# Reading a nanobody's interface with HigB

The target is the endoribonuclease HigB: MIKSFRSRALKRFWGKGDASGLRPDWVKKITRQLDLLDQAVRPEDMDVVSYGFHALTGDRAGRFSVTVSRNWRLTFGFDGPDAVDVDVEDYHGS

The starting nanobody is: QVQLQESGGGLVQPGGSLRLSCAASGFTFGDSKSSWVRQAPGEGREWVSSIGPVNDSTYYADSVKGRFTIARDNVKNTLYLLMDSLKSDDTAVYYCARRERVYFGYFTSWGQGTQVTVSS

A model of the two together, with the target as the first chain:
């Protein structure tokens, strides 16, 4: 299950249903992605067609990424079966 | 409204095998993450294994990997834990658990537990 967030906006959305910190055009996709992430047992469960799932490298090794929009990613780590440190990031790395 | 009932526990010798079952009513196992969790006497709860709805993905604690197998039968609506090569350290009450989506979020439903005793 999801145990923690880096993003205050995601934390408010997941915990209280308060989407005010998110762009309106993200809300449907982030909802589906967070629902899947809470049900995931390992990071690769997020490797869904169109999500662009991949592992991050370097200083961010152990974290993973899926696409929210053209310039924005949902990022997360795992601790055993649990998703941790979930964030939404402006990510253009390549 | 959701009920989980474990069975199949018992006394076995080291190196023995058991199959635990968890019957469910009020939902189907195939639509949510389901887990086995154990509690030894005087200890906290220890996660053992999970099976998810996405591609029937499975994950195991290092302490049981290679010895235990989680399985789901959606026709019988039953979760299983197949335990091989049992050790005295596996002695515990085994609970099945399900991560439920409810009207306003998620919570975890728990069964009553079944005792596994591995005597040396």
């Amino acid at each position: 299950m999801i145990k923690s967030f880096r993003s205050r906006a995601l934390k408010r959305f997941w915990g209280k249903g308060d989407a005010s910190g998110l762009r309106p055009d993200w809300v449907k996709k982030i909802t589906r992605q967070l629902d899947l992430l809470d049900q995931a047992v390992r990071p690769e469960d997020m490797d869904v067609v169109s999500y662009g799932f991949h592992a991050l490298t370097g200083d961010r090794a152990g974290r993973f990424s899926v696409t929210v929009s053209r310039n924005w990613r949902l990022t997360f780590g795992f601790d055993g079966p649990d998703a941790v440190d979930v964030d939404v990031e402006d990510y253009h790395g390549s | 409204q959701v009920q989980l009932q474990e069975s199949g526990g018992g006394l076995v010798q080291p190196g023995g095998s058991l199959r635990l079952s968890c019957a469910a009513s009020g939902f189907t196992f195939g639509d949510s993450k389901s887990s086995w969790v154990r509690q030894a006497p005087g200890e906290g709860r220890e996660w053992v294994s999970s099976i998810g709805p996405v591609n029937d993905s499975t994950y195991y604690a290092d302490s049981v990997k290679g010895r235990f197998t989680i399985a789901r039968d959606n026709v019988k609506n039953t979760l299983y834990l197949l335990m091989d090569s049992l050790k005295s350290d596996d002695t515990a009450v085994y609970y099945c658990a399900r991560r439920e989506r409810v009207y306003f979020g998620y919570f975890t439903s728990w069964g009553q537990g079944t005792q596994v005793t591995v005597s040396s």

Numbering runs sequentially along each chain, not by an antibody scheme. The site centres on HigB's helical Asp35, Leu36, Asp38 and Gln39 and the loop that follows, Ala40 to Arg42. Around these lie its Met1, Trp14, Asp45 and Gly80 to Asp82. The nanobody meets the middle of this patch with CDR1 and CDR2, sets framework Trp47 against target Pro81, and reaches the helical aspartates with CDR3.

All structures and outcomes here are computed predictions, untested at the bench. Every swap is in the nanobody, and each variant is built on and compared with the reference, the best design so far.

## 1. Lys33→Met

Lys33, in CDR1, hydrogen-bonds to the backbone of HigB's Asp38 and Ala40 and lies against its Gln39 and Val41, also bonding to Gln39 through its own backbone. Per the model, binding after the swap moves sharply downward. No reliable pose emerges, but methionine's inability to donate side-chain hydrogen bonds is a plausible cause. The starting design remains the reference.

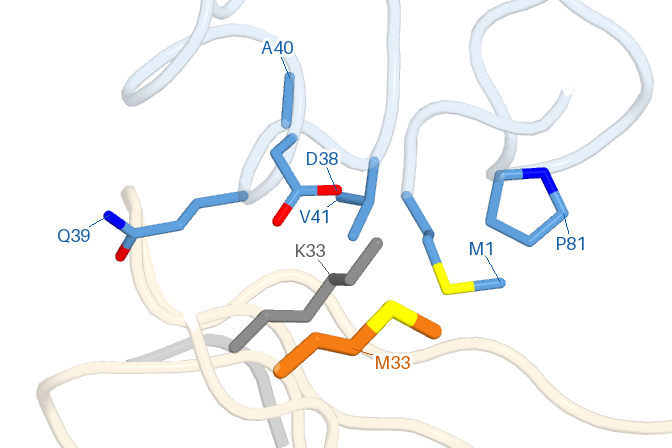
Lys33→Met near target Asp38, Gln39 and Ala40, with the old side chain gray, the new one orange and target residues blue. Each close-up shows one of several predicted models, with close polar atoms joined by dashes; the text counts only contacts that most of the models share.

## 2. Lys33→Arg + Val54→Ile

Lys33 holds the target backbone, while Val54, in CDR2, touches target Leu36. If these swaps go ahead, the reference is expected to be outperformed as a binder. Arg33 gives up the bond to HigB's Asp38 but keeps those to Gln39 and Ala40, adding a bond to the Pro81 backbone, a salt bridge with Asp82 and packing against Met1 and Pro81. Ile54 reaches target Asp45 as well as Leu36. Arginine's longer reach and extra donors look useful, though credit cannot be divided between the swaps. Both enter the reference.

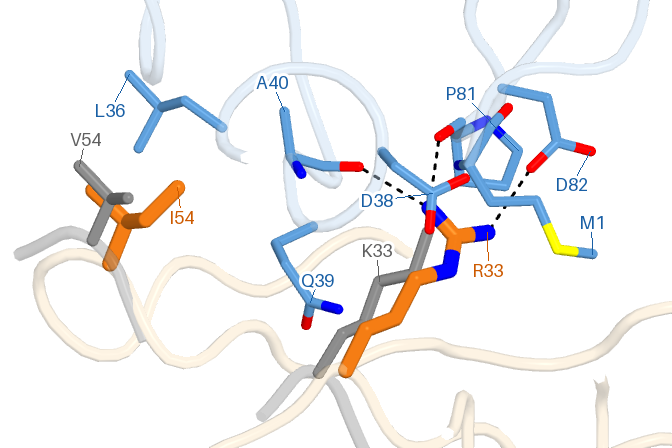
Lys33→Arg + Val54→Ile with target Leu36, Ala40, Pro81 and Asp82.

## 3. Pro53→Ser

Pro53, in CDR2, rests against target Gln39. The serine variant is predicted to be a weaker binder than the reference. Serine only grazes that glutamine, and losing the ring may also loosen the loop. Proline stays.

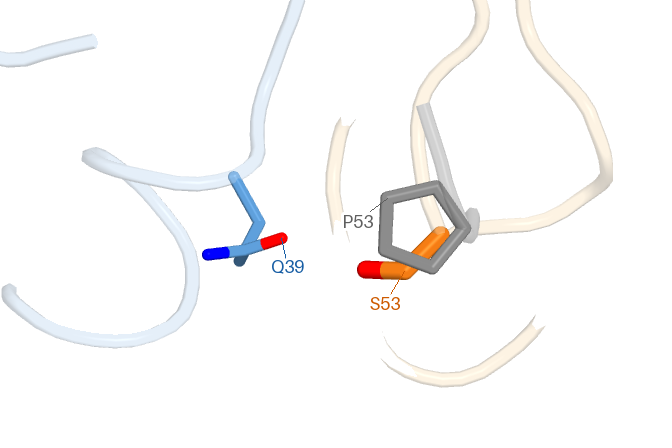
Pro53→Ser beside target Gln39.

## 4. Gly52→Ser

Gly52, also in CDR2, makes only glancing contact with target Gln39 and Val41. On the prediction, I'd call this swap a big winner for binding. Ser52 hydrogen-bonds to the backbone of HigB's Gln39 and sits against Val41. A small hydroxyl side chain apparently fills unused space while satisfying a backbone polar group. Ser52 joins the reference.

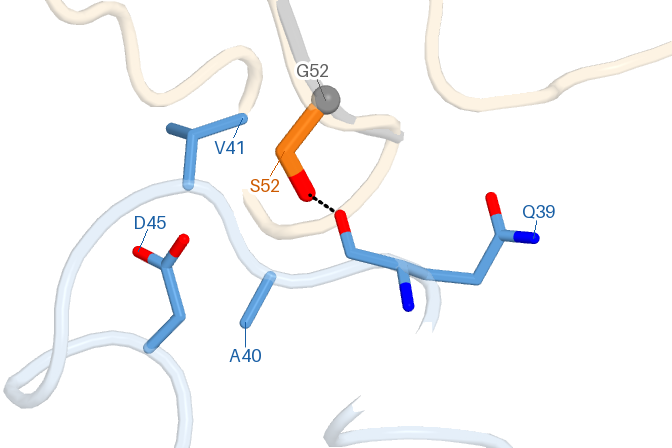
Gly52→Ser with target Gln39, Ala40 and Val41.

## 5. Pro53→Ser

Pro53 still leans on target Gln39, now with Ser52 as its neighbour. According to the prediction, this variant binds far worse than the reference. Ser53 does hydrogen-bond to the glutamine this time, so I infer that proline's shape or rigidity is worth more than that bond. The swap is dropped.

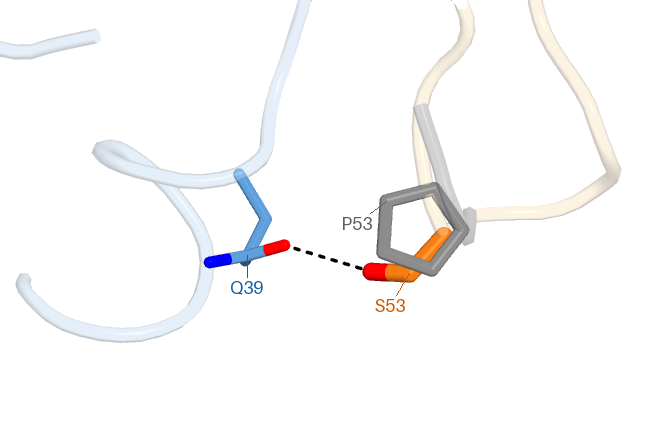
Pro53→Ser and target Gln39.

## 6. Arg99→Lys + Tyr106→Asp

In CDR3, Arg99 touches target Met1 and forms a salt bridge with Asp38, while Tyr106 lies against target Trp14. Per the model, the pair probably impairs recognition severely. Lys99 keeps both contacts. Asp106 hydrogen-bonds to HigB's Trp14 but brings a negative charge close to its Asp38. Repulsion and lost aromatic packing may outweigh the new contacts of binder Arg101 and Tyr103 with target Gln39 and Thr31, respectively. Neither swap is kept.

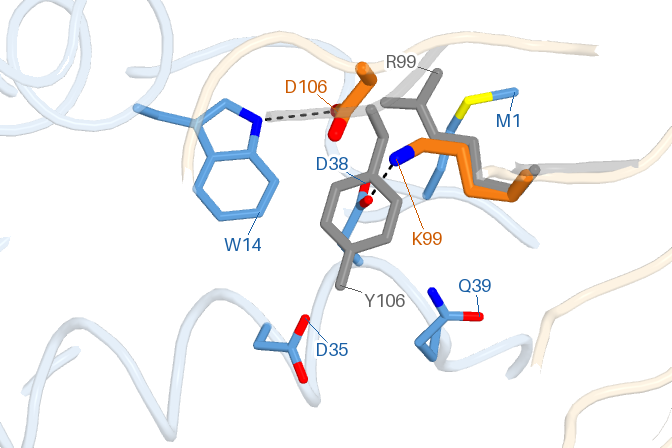
Arg99→Lys + Tyr106→Asp with target Met1, Trp14 and Asp38.

## 7. Gly30→Ser + Ser52→Gly

Gly30, in CDR1, has no lasting contact with HigB; Ser52 engages the target's Gln39 backbone and Val41. Modelled binding falls far below that of the reference, which stands. Ser30 finds no steady partner, Gly52 loses the hydrogen bond, and binder Tyr59 comes away from target Val41. This mirrors variant 4 and points to position 52, although a cost from Ser30 cannot be excluded.

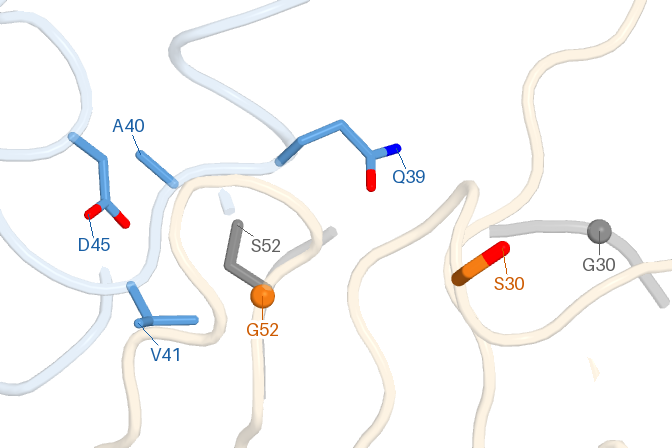
Gly30→Ser + Ser52→Gly with target Gln39 and Val41.

## 8. Ser32→Asp + Arg99→Lys

Ser32, in CDR1, brushes target Gln39, and Arg99 contacts target Met1 and Asp38. With these swaps made, the reference is predicted to remain much the better binder. Asp32 hydrogen-bonds to the glutamine, but Lys99 loses the salt bridge. Binder Arg101 gains contact with target Trp14, and binder Tyr106 a bond to target Asp38. The missing bridge or an added acid near an acidic surface could be responsible.

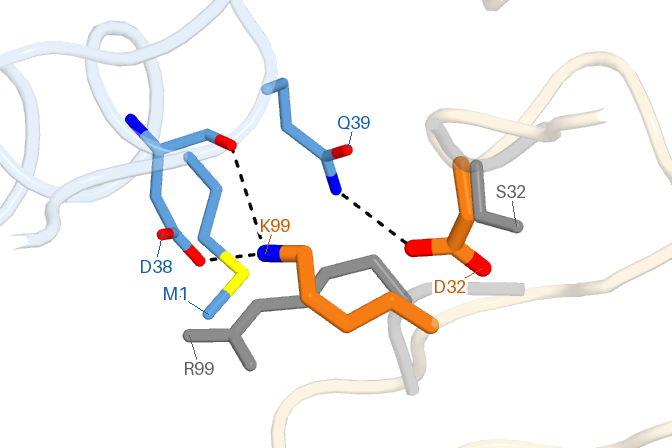
Ser32→Asp + Arg99→Lys with target Met1, Asp38 and Gln39.

## 9. Arg99→Lys + Gly105→Lys

Arg99 pairs with target Asp38 and touches Met1, whereas Gly105, further along CDR3, has no consistent partner. In predicted binding, this variant is about the same as the reference, which is retained. Lys99 keeps the methionine contact, loses the bridge and sits near HigB's positively charged Lys3; Lys105 engages nothing steadily. Elsewhere, binder Arg101 replaces Tyr106 against target Trp14 and bonds to its backbone, and binder Phe104 meets target Gly15. These gains may offset the losses, so lysine at 99 is not costly in every setting.

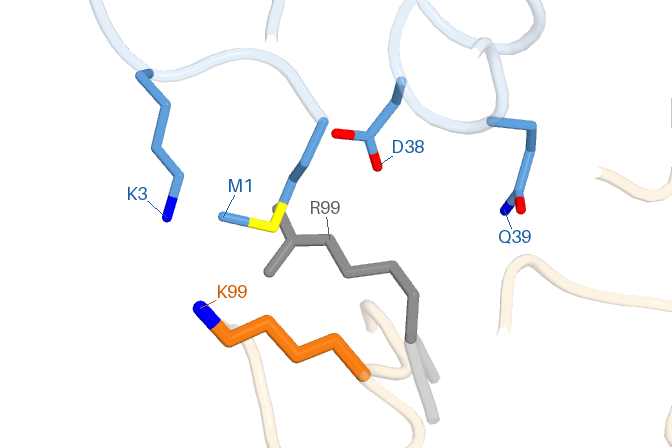
Arg99→Lys with target Met1, Lys3 and Asp38.

## 10. Tyr106→Asp

Tyr106 lays its side chain against target Trp14. I'd call this swap a heavy loser for computed binding, and it is discarded. Asp106 holds no stable contact with HigB. A short carboxylate seems a poor substitute for an aromatic ring here, and this change alone could account for variant 6.

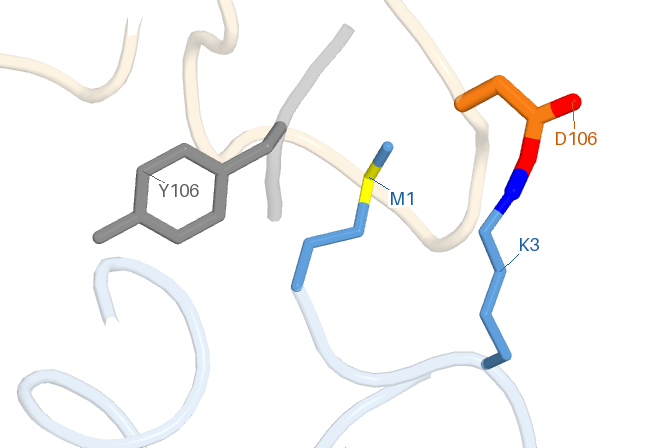
Tyr106→Asp, with the old binder superimposed on the new pose and target Met1 and Lys3 drawn.

## 11. Pro53→Ser + Arg99→Lys

Pro53 contacts target Gln39, and Arg99 target Met1 and Asp38. The prediction has this variant binding far worse than the reference, so it is set aside. The model cannot place the nanobody with confidence, leaving no contacts to interpret. Given variant 5, losing the proline may be explanation enough.

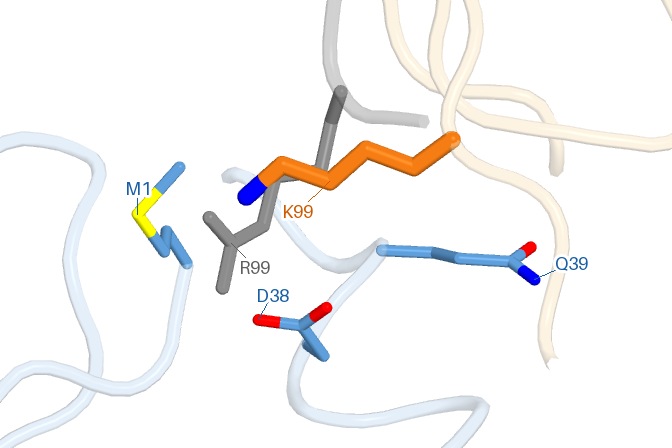
Arg99→Lys with target Met1, Asp38 and Gln39.

## 12. Pro53→Ser + Tyr106→Asp

These two ring-bearing residues rest on HigB's Gln39 and Trp14, respectively. Per the model, replacing both probably does great harm to recognition. The resulting pose is too uncertain to read, but each swap is already costly alone, and neither is carried forward.

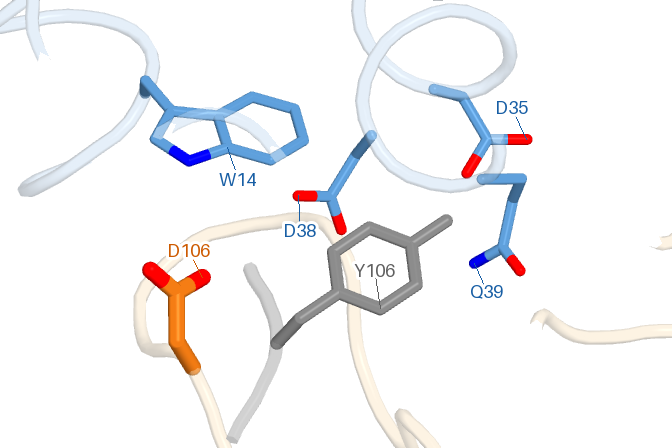
Tyr106→Asp with target Trp14, Asp35 and Asp38.

## 13. Ser57→Arg + Arg101→Asn

Ser57, in CDR2, hydrogen-bonds to target Arg42 and Asp45, and Arg101, in CDR3, forms a salt bridge with target Asp35. Relative to the reference, modelled binding moves steeply downward, and the pair is rejected. There is no dependable pose. Arg57 might crowd or repel the target's arginine, and neutral Asn101 cannot form a salt bridge, but these possibilities are not separated.

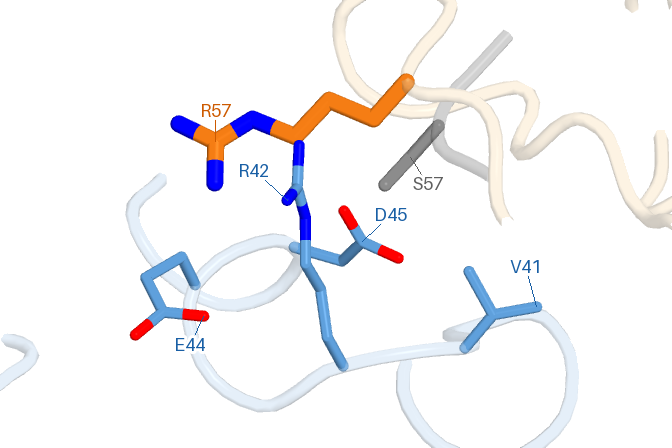
Ser57→Arg with target Arg42, Glu44 and Asp45.

## 14. Tyr106→Thr

Tyr106 supplies the reference's contact with target Trp14. If threonine goes in, the reference is expected to stay the better binder. Thr106 still touches the tryptophan, presumably with less surface than a ring offers. The penalty is smaller than with aspartate, which fits a neutral residue preserving some packing. Tyrosine stays.

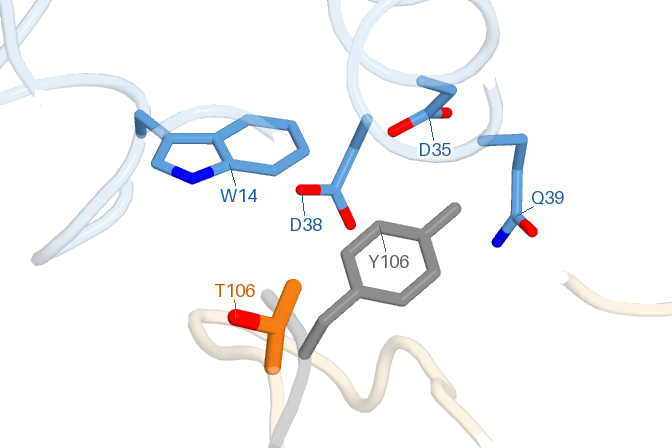
Tyr106→Thr with target Trp14, Asp35 and Asp38.

## 15. Ser52→Val + Phe104→Asn

Ser52 bonds to the target's Gln39 backbone and touches Val41; Phe104, in CDR3, makes no persistent contact. This variant is predicted to be a much weaker binder than the reference and is not kept. Its placement is unresolved. Valine lacks the hydroxyl and its branch may crowd the site, though the phenylalanine could also matter for loop shape.

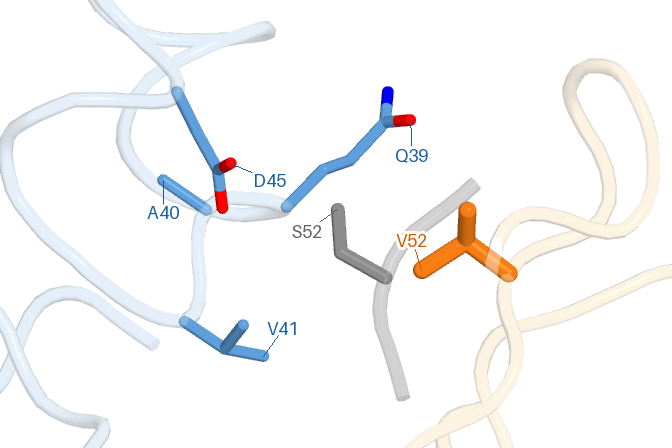
Ser52→Val with target Gln39, Ala40 and Val41.

## 16. Ser52→Trp + Phe104→His

Again Ser52 starts against target Gln39 and Val41, and Phe104 without a regular partner. Going by the model, I'd call this pair a major loser for binding, leaving the reference unchanged. No trustworthy pose results. Tryptophan is probably too bulky where serine fits, but the swap at 104 prevents a clean attribution.

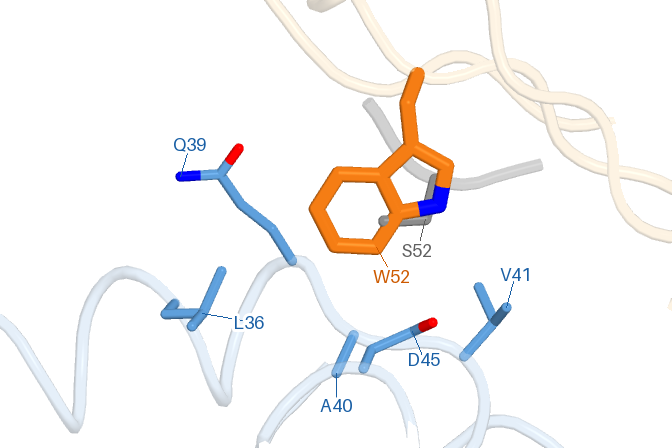
Ser52→Trp with target Leu36, Gln39 and Val41.

## The final design and what HigB wants

The best design overall carries Lys33→Arg + Gly52→Ser + Val54→Ile: QVQLQESGGGLVQPGGSLRLSCAASGFTFGDSRSSWVRQAPGEGREWVSSISPINDSTYYADSVKGRFTIARDNVKNTLYLLMDSLKSDDTAVYYCARRERVYFGYFTSWGQGTQVTVSS

It is predicted to bind far better than the start, with moderate confidence in the modelled interface.

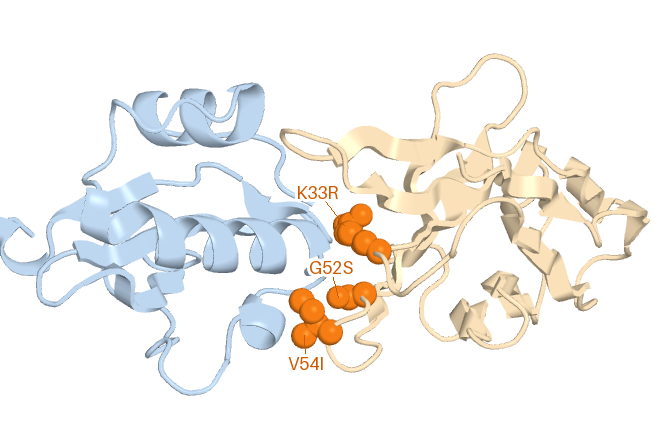
The final complex, with HigB pale blue, the nanobody pale orange and side chains that differ from the start as orange spheres.

The predictions favor a binder that hydrogen-bonds to HigB's backbone at Gln39 and Ala40 and packs closely around it. The clearest single gain is a small hydroxyl, serine, at binder position 52, next to a retained Pro53. Arginine at 33, reaching across to target Pro81 and Asp82, and isoleucine at 54, against target Leu36, are favored as a pair. At binder position 106, aromatic tyrosine suits target Trp14 better than threonine or aspartate.

Around this core, the preferred design keeps Arg99 and Arg101 opposite target Asp38 and Asp35, and small, polar Ser57 by target Arg42 and Asp45, though none is changed in isolation. Binder Trp47, Ser50 and Tyr59 cover the target's Val41 and Pro81 patch and are never varied.

The predictions argue against methionine at binder position 33, serine at 53 and an acid at 106, and, less directly, against glycine or bulk at 52. They also show that an added hydrogen bond is no guarantee of improvement when it costs a well-placed ring.